Scientist: One loop threonine on the target, a DUF4333 domain-containing protein from Streptomyces, is touched by both chains of our antibody Fv. Numbering runs sequentially along each chain.

The target is: MPKSFSSLASWSLAAAAAAALLVGCSSEAKLAKDEVANSVAEKLAAQTGQPKPDVTCPEDLAGKVGTSLRCKLTATDGTSFGVTVKVTSVEGSTIHYDIKVDETAS

The starting Fv is: VH: QVQLVQSGAEVKKPGASVKVSCKASGYNFTGYHMHWVRQAPGQGLEWMGRIIPQSGDTKYAPRLQDRVTMTRDTSTSTVYMELSSLRSEDTAVYYCARAGFTGIDYWGQGTTVTVSS VL: DVVMTQSPLSLPVTLGQPASISCKSSQSLVTDTGKNKLNWFQQRPGQSPRRLIYWASNRDSGVPDRFSGSGSGTDFTLKISRVEAEDVGVYYCMQMRHRPHTFGQGTRLEIK

Backbone model:
Amino acid sequence: MPKSFSSLASWSLAAAAAAALLVGCSSEAKLAKDEVANSVAEKLAAQTGQPKPDVTCPEDLAGKVGTSLRCKLTATDGTSFGVTVKVTSVEGSTIHYDIKVDETAS
Amino acid sequence: QVQLVQSGAEVKKPGASVKVSCKASGYNFTGYHMHWVRQAPGQGLEWMGRIIPQSGDTKYAPRLQDRVTMTRDTSTSTVYMELSSLRSEDTAVYYCARAGFTGIDYWGQGTTVTVSS
Amino acid sequence: DVVMTQSPLSLPVTLGQPASISCKSSQSLVTDTGKNKLNWFQQRPGQSPRRLIYWASNRDSGVPDRFSGSGSGTDFTLKISRVEAEDVGVYYCMQMRHRPHTFGQGTRLEIK
Repeated sequence: MPKSFSSLASWSLAAAAAAALLVGCSSEAKLAKDEVANSVAEKLAAQTGQPKPDVTCPEDLAGKVGTSLRCKLTATDGTSFGVTVKVTSVEGSTIHYDIKVDETAS
Repeated sequence: QVQLVQSGAEVKKPGASVKVSCKASGYNFTGYHMHWVRQAPGQGLEWMGRIIPQSGDTKYAPRLQDRVTMTRDTSTSTVYMELSSLRSEDTAVYYCARAGFTGIDYWGQGTTVTVSS
Repeated sequence: DVVMTQSPLSLPVTLGQPASISCKSSQSLVTDTGKNKLNWFQQRPGQSPRRLIYWASNRDSGVPDRFSGSGSGTDFTLKISRVEAEDVGVYYCMQMRHRPHTFGQGTRLEIK
């Protein structure tokens, strides 16, 4: 079981996402919001050894270093936590980003 | 090897309080929520509330809200449930139950609380 | 409070035969993301409950594949394809969509 420090909010992940240039692929790489949500859920599942959580994201993640996106993790009991996704690098059409879950419910 | 080890059985008189402990080991204590569920003799299960160990945030069943308090100690990976103003209908086995992303996934061994005059 | 109604409450079954347990919710358990917040637990005699199924249909790790869950919204079913002696116990559905979270009354499975 991978170690988790103090909370879900301690998770820092760098994830390589497929930069699907879904719309406007000649301009900027971006990752569709459902793909972001699924990638976040997969990373959290892998790090915690749990099944994939319920994650939703409000918009696509633009492929620009420093871009932040606030997604939501919903526990089964209805409690939700904010999830910050931040682009750390863009290499060609591949977007790398960090994931951090809030320590307190929202 | 996930373990939730609860404190021992209690016999109480009506009007007293009881505090049950639940010590967690074998997993990241603050990475999961902790619920309390009780089971009266020969009866089904009743959800009492939950605590988020990371923040200490609590939600209680409305029926018990005036009498139940849940706390935790992150340094010992222990949660506590205290029920005050005990009545005979509070006689039950009290379970702590951890919850991950998909809900309750592991239960303690249970603590029998008997309230009798 | 959301009322969870299980049927039957008593379920005698011959070894090797199938069993089916119904759980009906007084309110929908589906979320905006399509998740049905309904889990199934088994409580063997003298033991703590153990999770079998999460979110209506997902079998928990280590649970034999003879157990399956189905349903959505308000109507849910737990099935055991071939009952074994170790399956004796009480089965509970639990909803976590609405607070307070509530359980069905339990279905007592026995070998006849």

Colleague: Every structure here is computed, and every effect on binding is a judgment from a model's assessment of the interface, not a measurement. That threonine is target Thr76. VH Phe101, in CDR-H3, hydrogen bonds to it through the backbone while its ring lies among target Leu44, Thr48, Gln50, Pro53 and Leu73. Each mutant is compared with the baseline, the best design so far.

Scientist: What do VH Thr102Val and VL Lys37His do?

Colleague: The mutant ranks better and becomes the baseline. In CDR-H3, valine rests against target Pro51 as threonine does, but offers that nonpolar ring a methyl in place of a hydroxyl. In CDR-L1, histidine keeps lysine's contact with target Thr76 and adds a hydrogen bond to its backbone. VL Trp55 also gains contact with target Asp54, while VH Gln54 stops packing against target Glu103. Either mutation could be responsible.

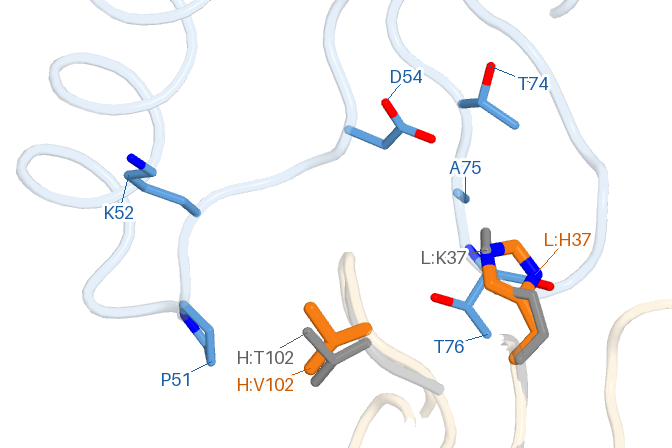
VL Lys37His and VH Thr102Val are shown near target Pro51 and Thr76, with old side chains gray, new ones orange and target residues blue. These views use one predicted model apiece and draw its polar contacts as dashes; only those that persist from model to model count as bonds in the text.

Scientist: How about VH Gly31Asp with VL Met96Thr?

Colleague: That ranks far worse. VH position 31, in CDR-H1, only grazes the target either way. In CDR-L3, methionine lies against target Thr76 and Asp77, and threonine trades that packing for a hydrogen bond to the Thr76 backbone. The pose shifts, and VH Phe101 and VL His37 lose their bonds to target Thr76. A new bond from VL Thr31 to target Asp54 apparently cannot compensate.

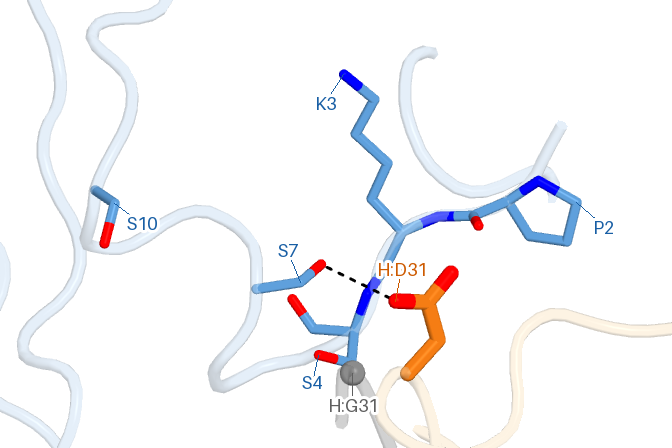
VH Gly31Asp is shown with target Ser4, Ser7 and Ser10.

Scientist: And VH Thr30Tyr with VL Met96Ser?

Colleague: By the model, it is far less likely to bind. The CDR-H1 tyrosine reaches target Ala9, where threonine only skims nearby residues. Serine keeps methionine's contact with target Thr76 but not Asp77, and both VH Phe101 and VL Trp55 lose a hydrogen bond to that threonine. Both mutants that shorten VL Met96 disturb this loop's bonds, so its length may matter, though neither isolates it.

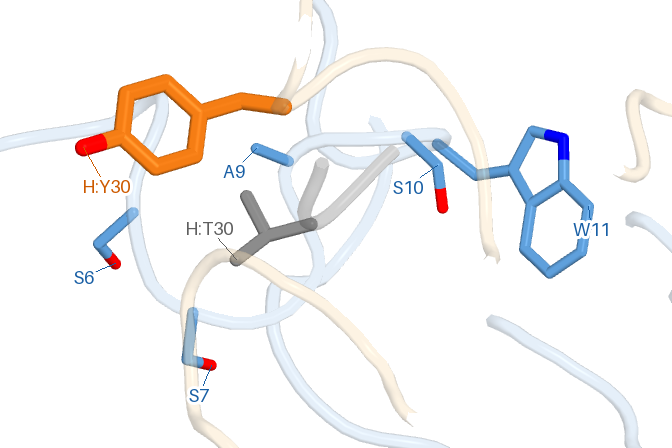
VH Thr30Tyr appears beside target Ser7, Ala9 and Trp11.

Scientist: What happens with VH Gly31Gln and VH Phe101Leu?

Colleague: They rank far worse. The model cannot place this Fv reliably, so there are no new contacts to interpret. The glycine hardly meets the target, whereas phenylalanine occupies the largely nonpolar pocket around target Leu44 and Leu73. Leucine is smaller and lacks a flat ring, so it may fill that space poorly.

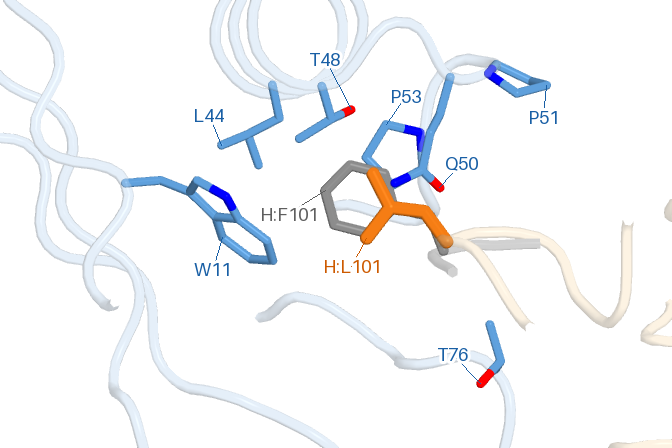
VH Phe101Leu is drawn with target Leu44, Thr48 and Pro53.

Scientist: What about VH Val102Tyr and VL His37Thr?

Colleague: Binding is far less likely by the model, and the pose is uncertain. Tyrosine is much bulkier than the valine against target Pro51, and threonine may be too short to reach target Thr76 as histidine does. Both ideas are inferences from the baseline.

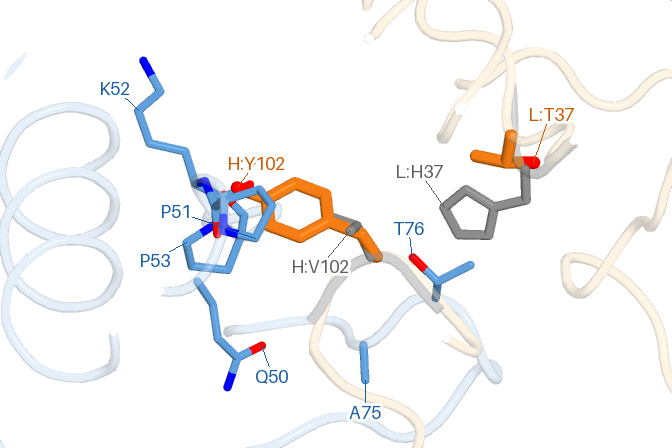
VH Val102Tyr and VL His37Thr are laid onto the earlier design's pose, near target Pro51 and Thr76.

Scientist: How does VH Arg50Lys with VL Thr31Leu fare?

Colleague: It ranks far below the baseline. In CDR-H2, lysine preserves arginine's salt bridge to target Asp77 but drops the hydrogen bond to target Thr79, plausibly because a single amine spans less than a guanidinium group. The CDR-L1 residue stays marginal, brushing target Thr74 and Gly78 instead of Asp54. VH Phe101 and VL Trp55 also lose their bonds to target Thr76.

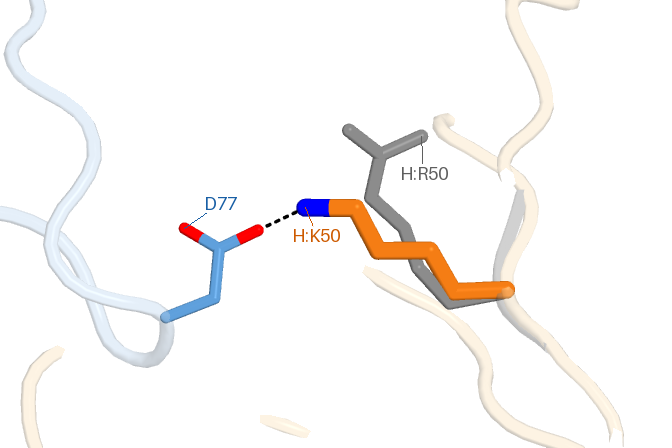
VH Arg50Lys is shown by target Asp77, with the old binder laid onto the new pose.

Scientist: And VH Phe101Met with VL His37Gly?

Colleague: This one ranks far worse too, with no dependable pose. Methionine puts a flexible chain in place of the rigid pocket ring, and glycine removes the side chain that meets target Thr76. Either loss might be enough.

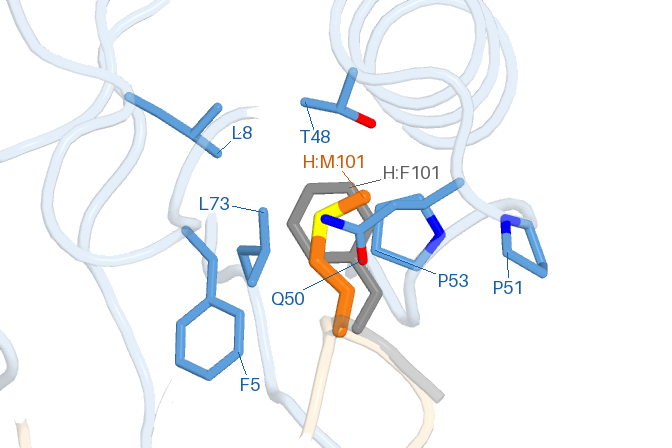
VH Phe101Met appears with target Thr48, Pro53 and Leu73.

Scientist: What comes of VH Gly31Phe with VH Phe101Trp?

Colleague: The model finds it less likely to bind. The new phenylalanine reaches target Leu13 and Thr48, which glycine does not. Tryptophan retains the pocket contacts and backbone bonds and also touches target Leu13. Contact increases, so the contacts don't explain the decline.

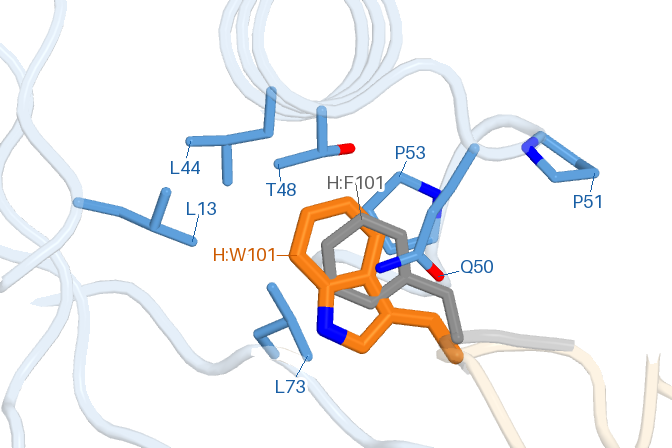
VH Phe101Trp is shown among target Leu13, Leu44, Pro53 and Leu73.

Scientist: What about VH Val102Thr and VL His37Leu?

Colleague: The pair ranks far worse, and no trustworthy pose emerges. Threonine restores the starting hydroxyl at the position facing target Pro51, and leucine's side chain cannot make histidine's hydrogen bond to target Thr76. This removes both features of the earlier gain at once, so neither can be blamed alone.

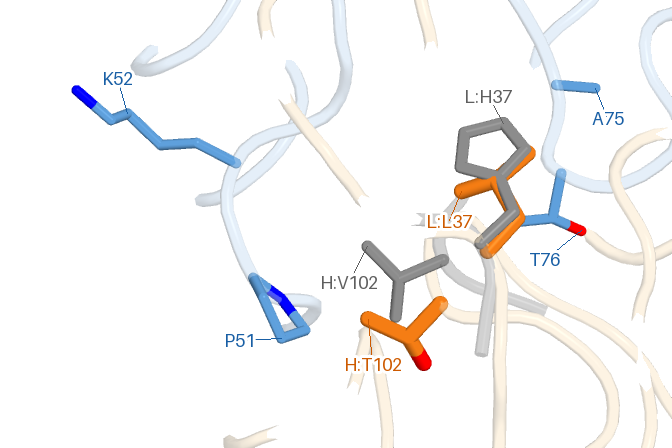
VH Val102Thr and VL His37Leu are drawn near target Pro51 and Thr76.

Scientist: How do VH Thr30Asn and VH His35Asn compare?

Colleague: They rank about level with the baseline, which stays. Both sit in CDR-H1. VH position 30 remains at the fringe, near target Trp11. VH His35 touches and hydrogen bonds to target Asp77, while its replacement makes no lasting contact, suggesting that this bond is dispensable here.

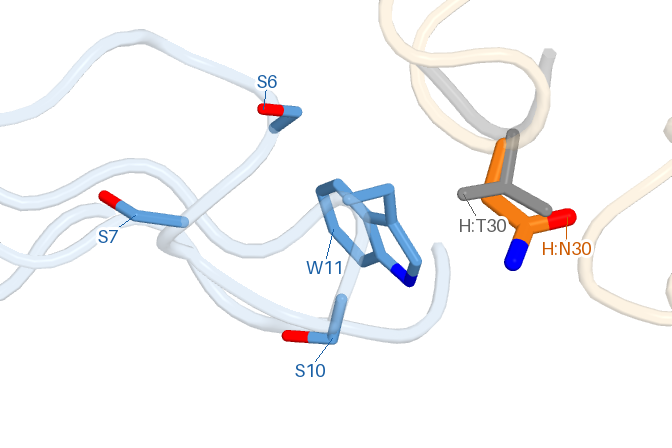
VH Thr30Asn appears beside target Ser10 and Trp11.

Scientist: And VH Gly31Ser with VL Tyr54Phe?

Colleague: That mutant ranks worse. Serine, like glycine, only brushes target Gln50, and the VL framework ring lies against target Pro51 with or without its hydroxyl. The contacts offer no clear reason.

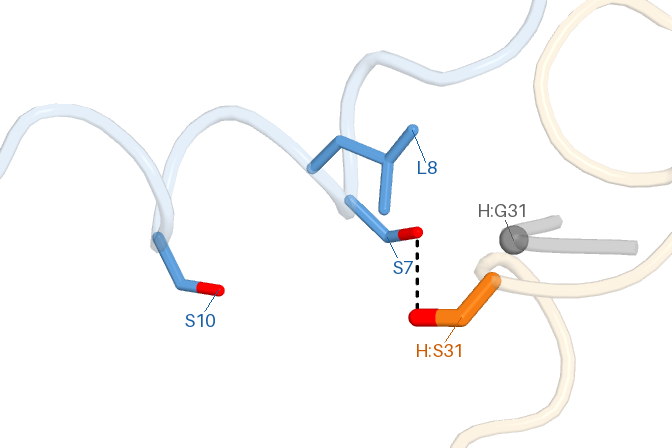
VH Gly31Ser is shown with target Ser7, Leu8 and Ser10.

Scientist: What do VH Gly100Arg and VL Lys35Phe give?

Colleague: A mutant far less likely to bind, by the model, with its placement unresolved. In the baseline, the CDR-H3 glycine skims target Gln50 and the CDR-L1 lysine skims target Asp54. Arginine might crowd or reshape the loop beside VH Phe101, and phenylalanine removes a positive charge near an acidic residue, but neither is an established cause.

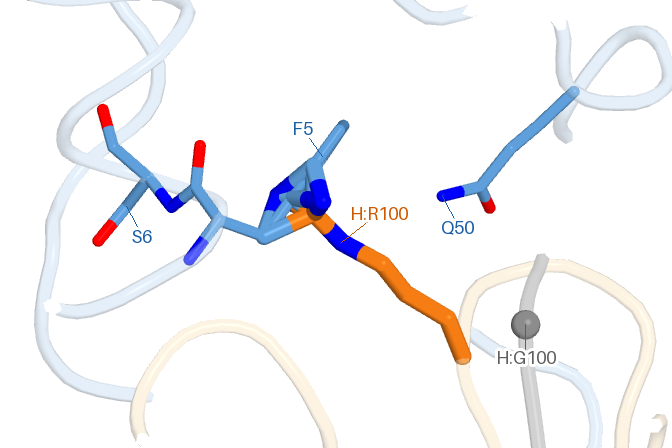
VH Gly100Arg is drawn with target Phe5, Ser6 and Gln50.

Scientist: How about VH Gly31Leu with VH Pro53Phe?

Colleague: It ranks better, and both mutations join the baseline. The pose shifts, and leucine settles against target Phe81 and Val101, hydrophobic strand residues that glycine leaves untouched. VH position 53, in CDR-H2, has no persistent contact before or after. VH His33 gains a hydrogen bond to target Thr79, while VH Arg50 loses its salt bridge to target Asp77. Covering the nonpolar patch is a plausible benefit, though replacing proline could also help by reshaping its loop.

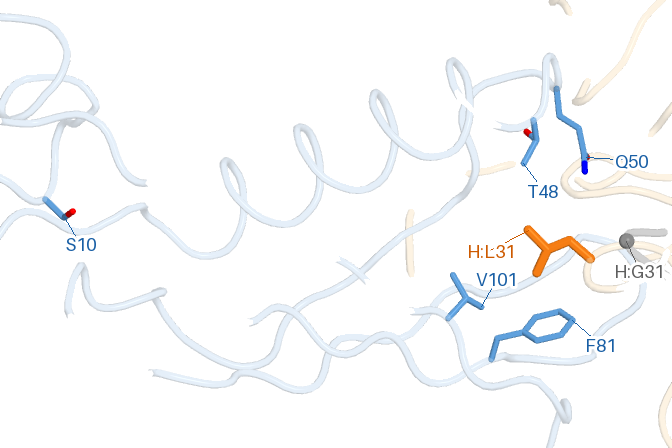
VH Gly31Leu appears with target Thr48, Phe81 and Val101.

Scientist: What happens with VH His33Ser and VL His37Leu?

Colleague: By the model, binding becomes more likely, making this the baseline. In CDR-H1, serine gives up histidine's contacts with target Thr79 and Phe81 and hydrogen bonds to target Asp77, whose carboxylate suits a small hydroxyl donor. Leucine still touches target Thr76, without the backbone bond. VL His37Leu also appears in a mutant that ranks far worse, so its partner mutation or the surrounding design seems to matter.

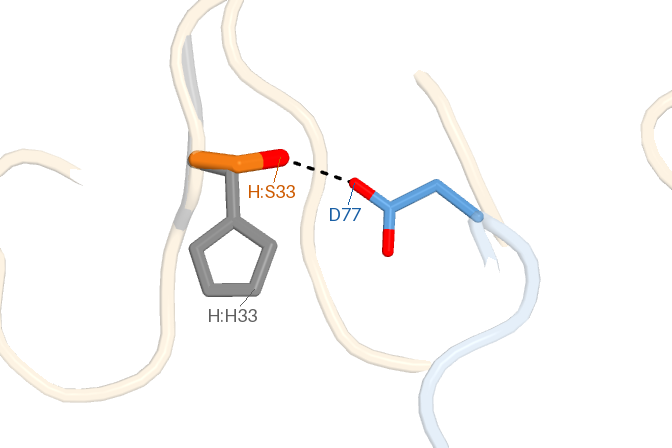
VH His33Ser is shown by target Asp77, with the old binder laid onto the new pose.

Scientist: And VH Ile52Phe with VL Thr33Asn?

Colleague: Those rank worse. In CDR-H2, phenylalanine keeps isoleucine's contact with target Thr79 and adds Phe81. In CDR-L1, asparagine keeps the hydrogen bond to target Asp54 but loses threonine's packing there. VH Arg50 regains its salt bridge to target Asp77, while VH Ser33 and VH His35 lose their bonds to it. The larger ring may unsettle that arrangement.

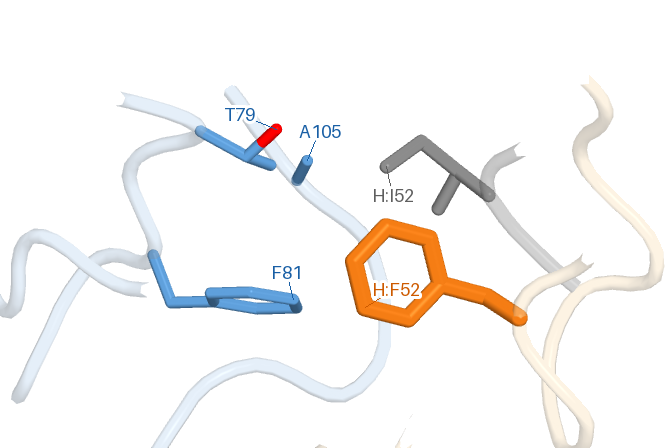
VH Ile52Phe is drawn beside target Thr79, Phe81 and Ala105.

Scientist: What about VH Asn28Phe with VH Phe101Trp?

Colleague: The mutant ranks far worse. VH position 28, in CDR-H1, lies against target Trp11 either way. Tryptophan again keeps the pocket contacts and adds target Leu13, while VL His101 loses contact with target Asp77. That hardly explains so large a fall, although both mutants carrying this tryptophan rank below their baselines.

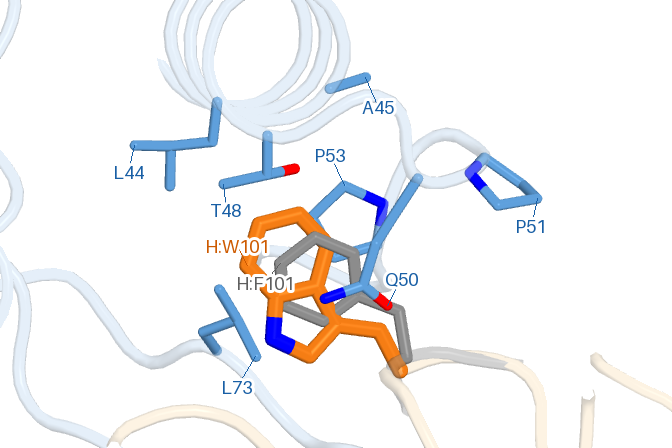
VH Phe101Trp appears among target Leu44, Thr48, Pro53 and Leu73.

Scientist: Which design is best overall?

Colleague: The one carrying VH Gly31Leu, His33Ser, Pro53Phe and Thr102Val, plus VL Lys37Leu. It ranks far better than the start, and its interface is predicted with confidence.

Its sequence is: VH: QVQLVQSGAEVKKPGASVKVSCKASGYNFTLYSMHWVRQAPGQGLEWMGRIIFQSGDTKYAPRLQDRVTMTRDTSTSTVYMELSSLRSEDTAVYYCARAGFVGIDYWGQGTTVTVSS VL: DVVMTQSPLSLPVTLGQPASISCKSSQSLVTDTGKNLLNWFQQRPGQSPRRLIYWASNRDSGVPDRFSGSGSGTDFTLKISRVEAEDVGVYYCMQMRHRPHTFGQGTRLEIK

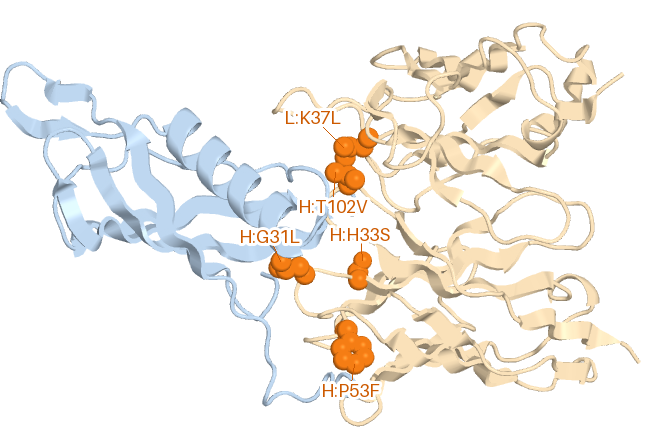
The whole final complex shows the target in pale blue and the binder in pale orange, with side chains that differ from the start as orange spheres.

Scientist: So what does this target want from a binder?

Colleague: The predictions favor phenylalanine at VH 101, with its ring in the pocket by target Leu44 and Leu73 and its backbone bonded to target Gln50 and Thr76. Around it they favor moderately sized nonpolar side chains: VH Val102 on target Pro51, VH Leu31 on target Phe81 and Val101, and VL Leu37 and Met96 on target Thr76. Hydrogen bonds complete the site, from VH Ser33 to target Asp77, VH Tyr32 to target Gln50, VL Thr33 to target Asp54 and VL Trp55 to target Thr76.

The mutations come in pairs, so individual warnings are tentative. Still, the predictions disfavor replacing VH Phe101, shortening VL Met96, or adding bulk at VH 100 or 102. Extra contact alone does not ensure a better ranking, and every mutant seen to lose the backbone pairing between VH Phe101 and target Thr76 ranks far worse.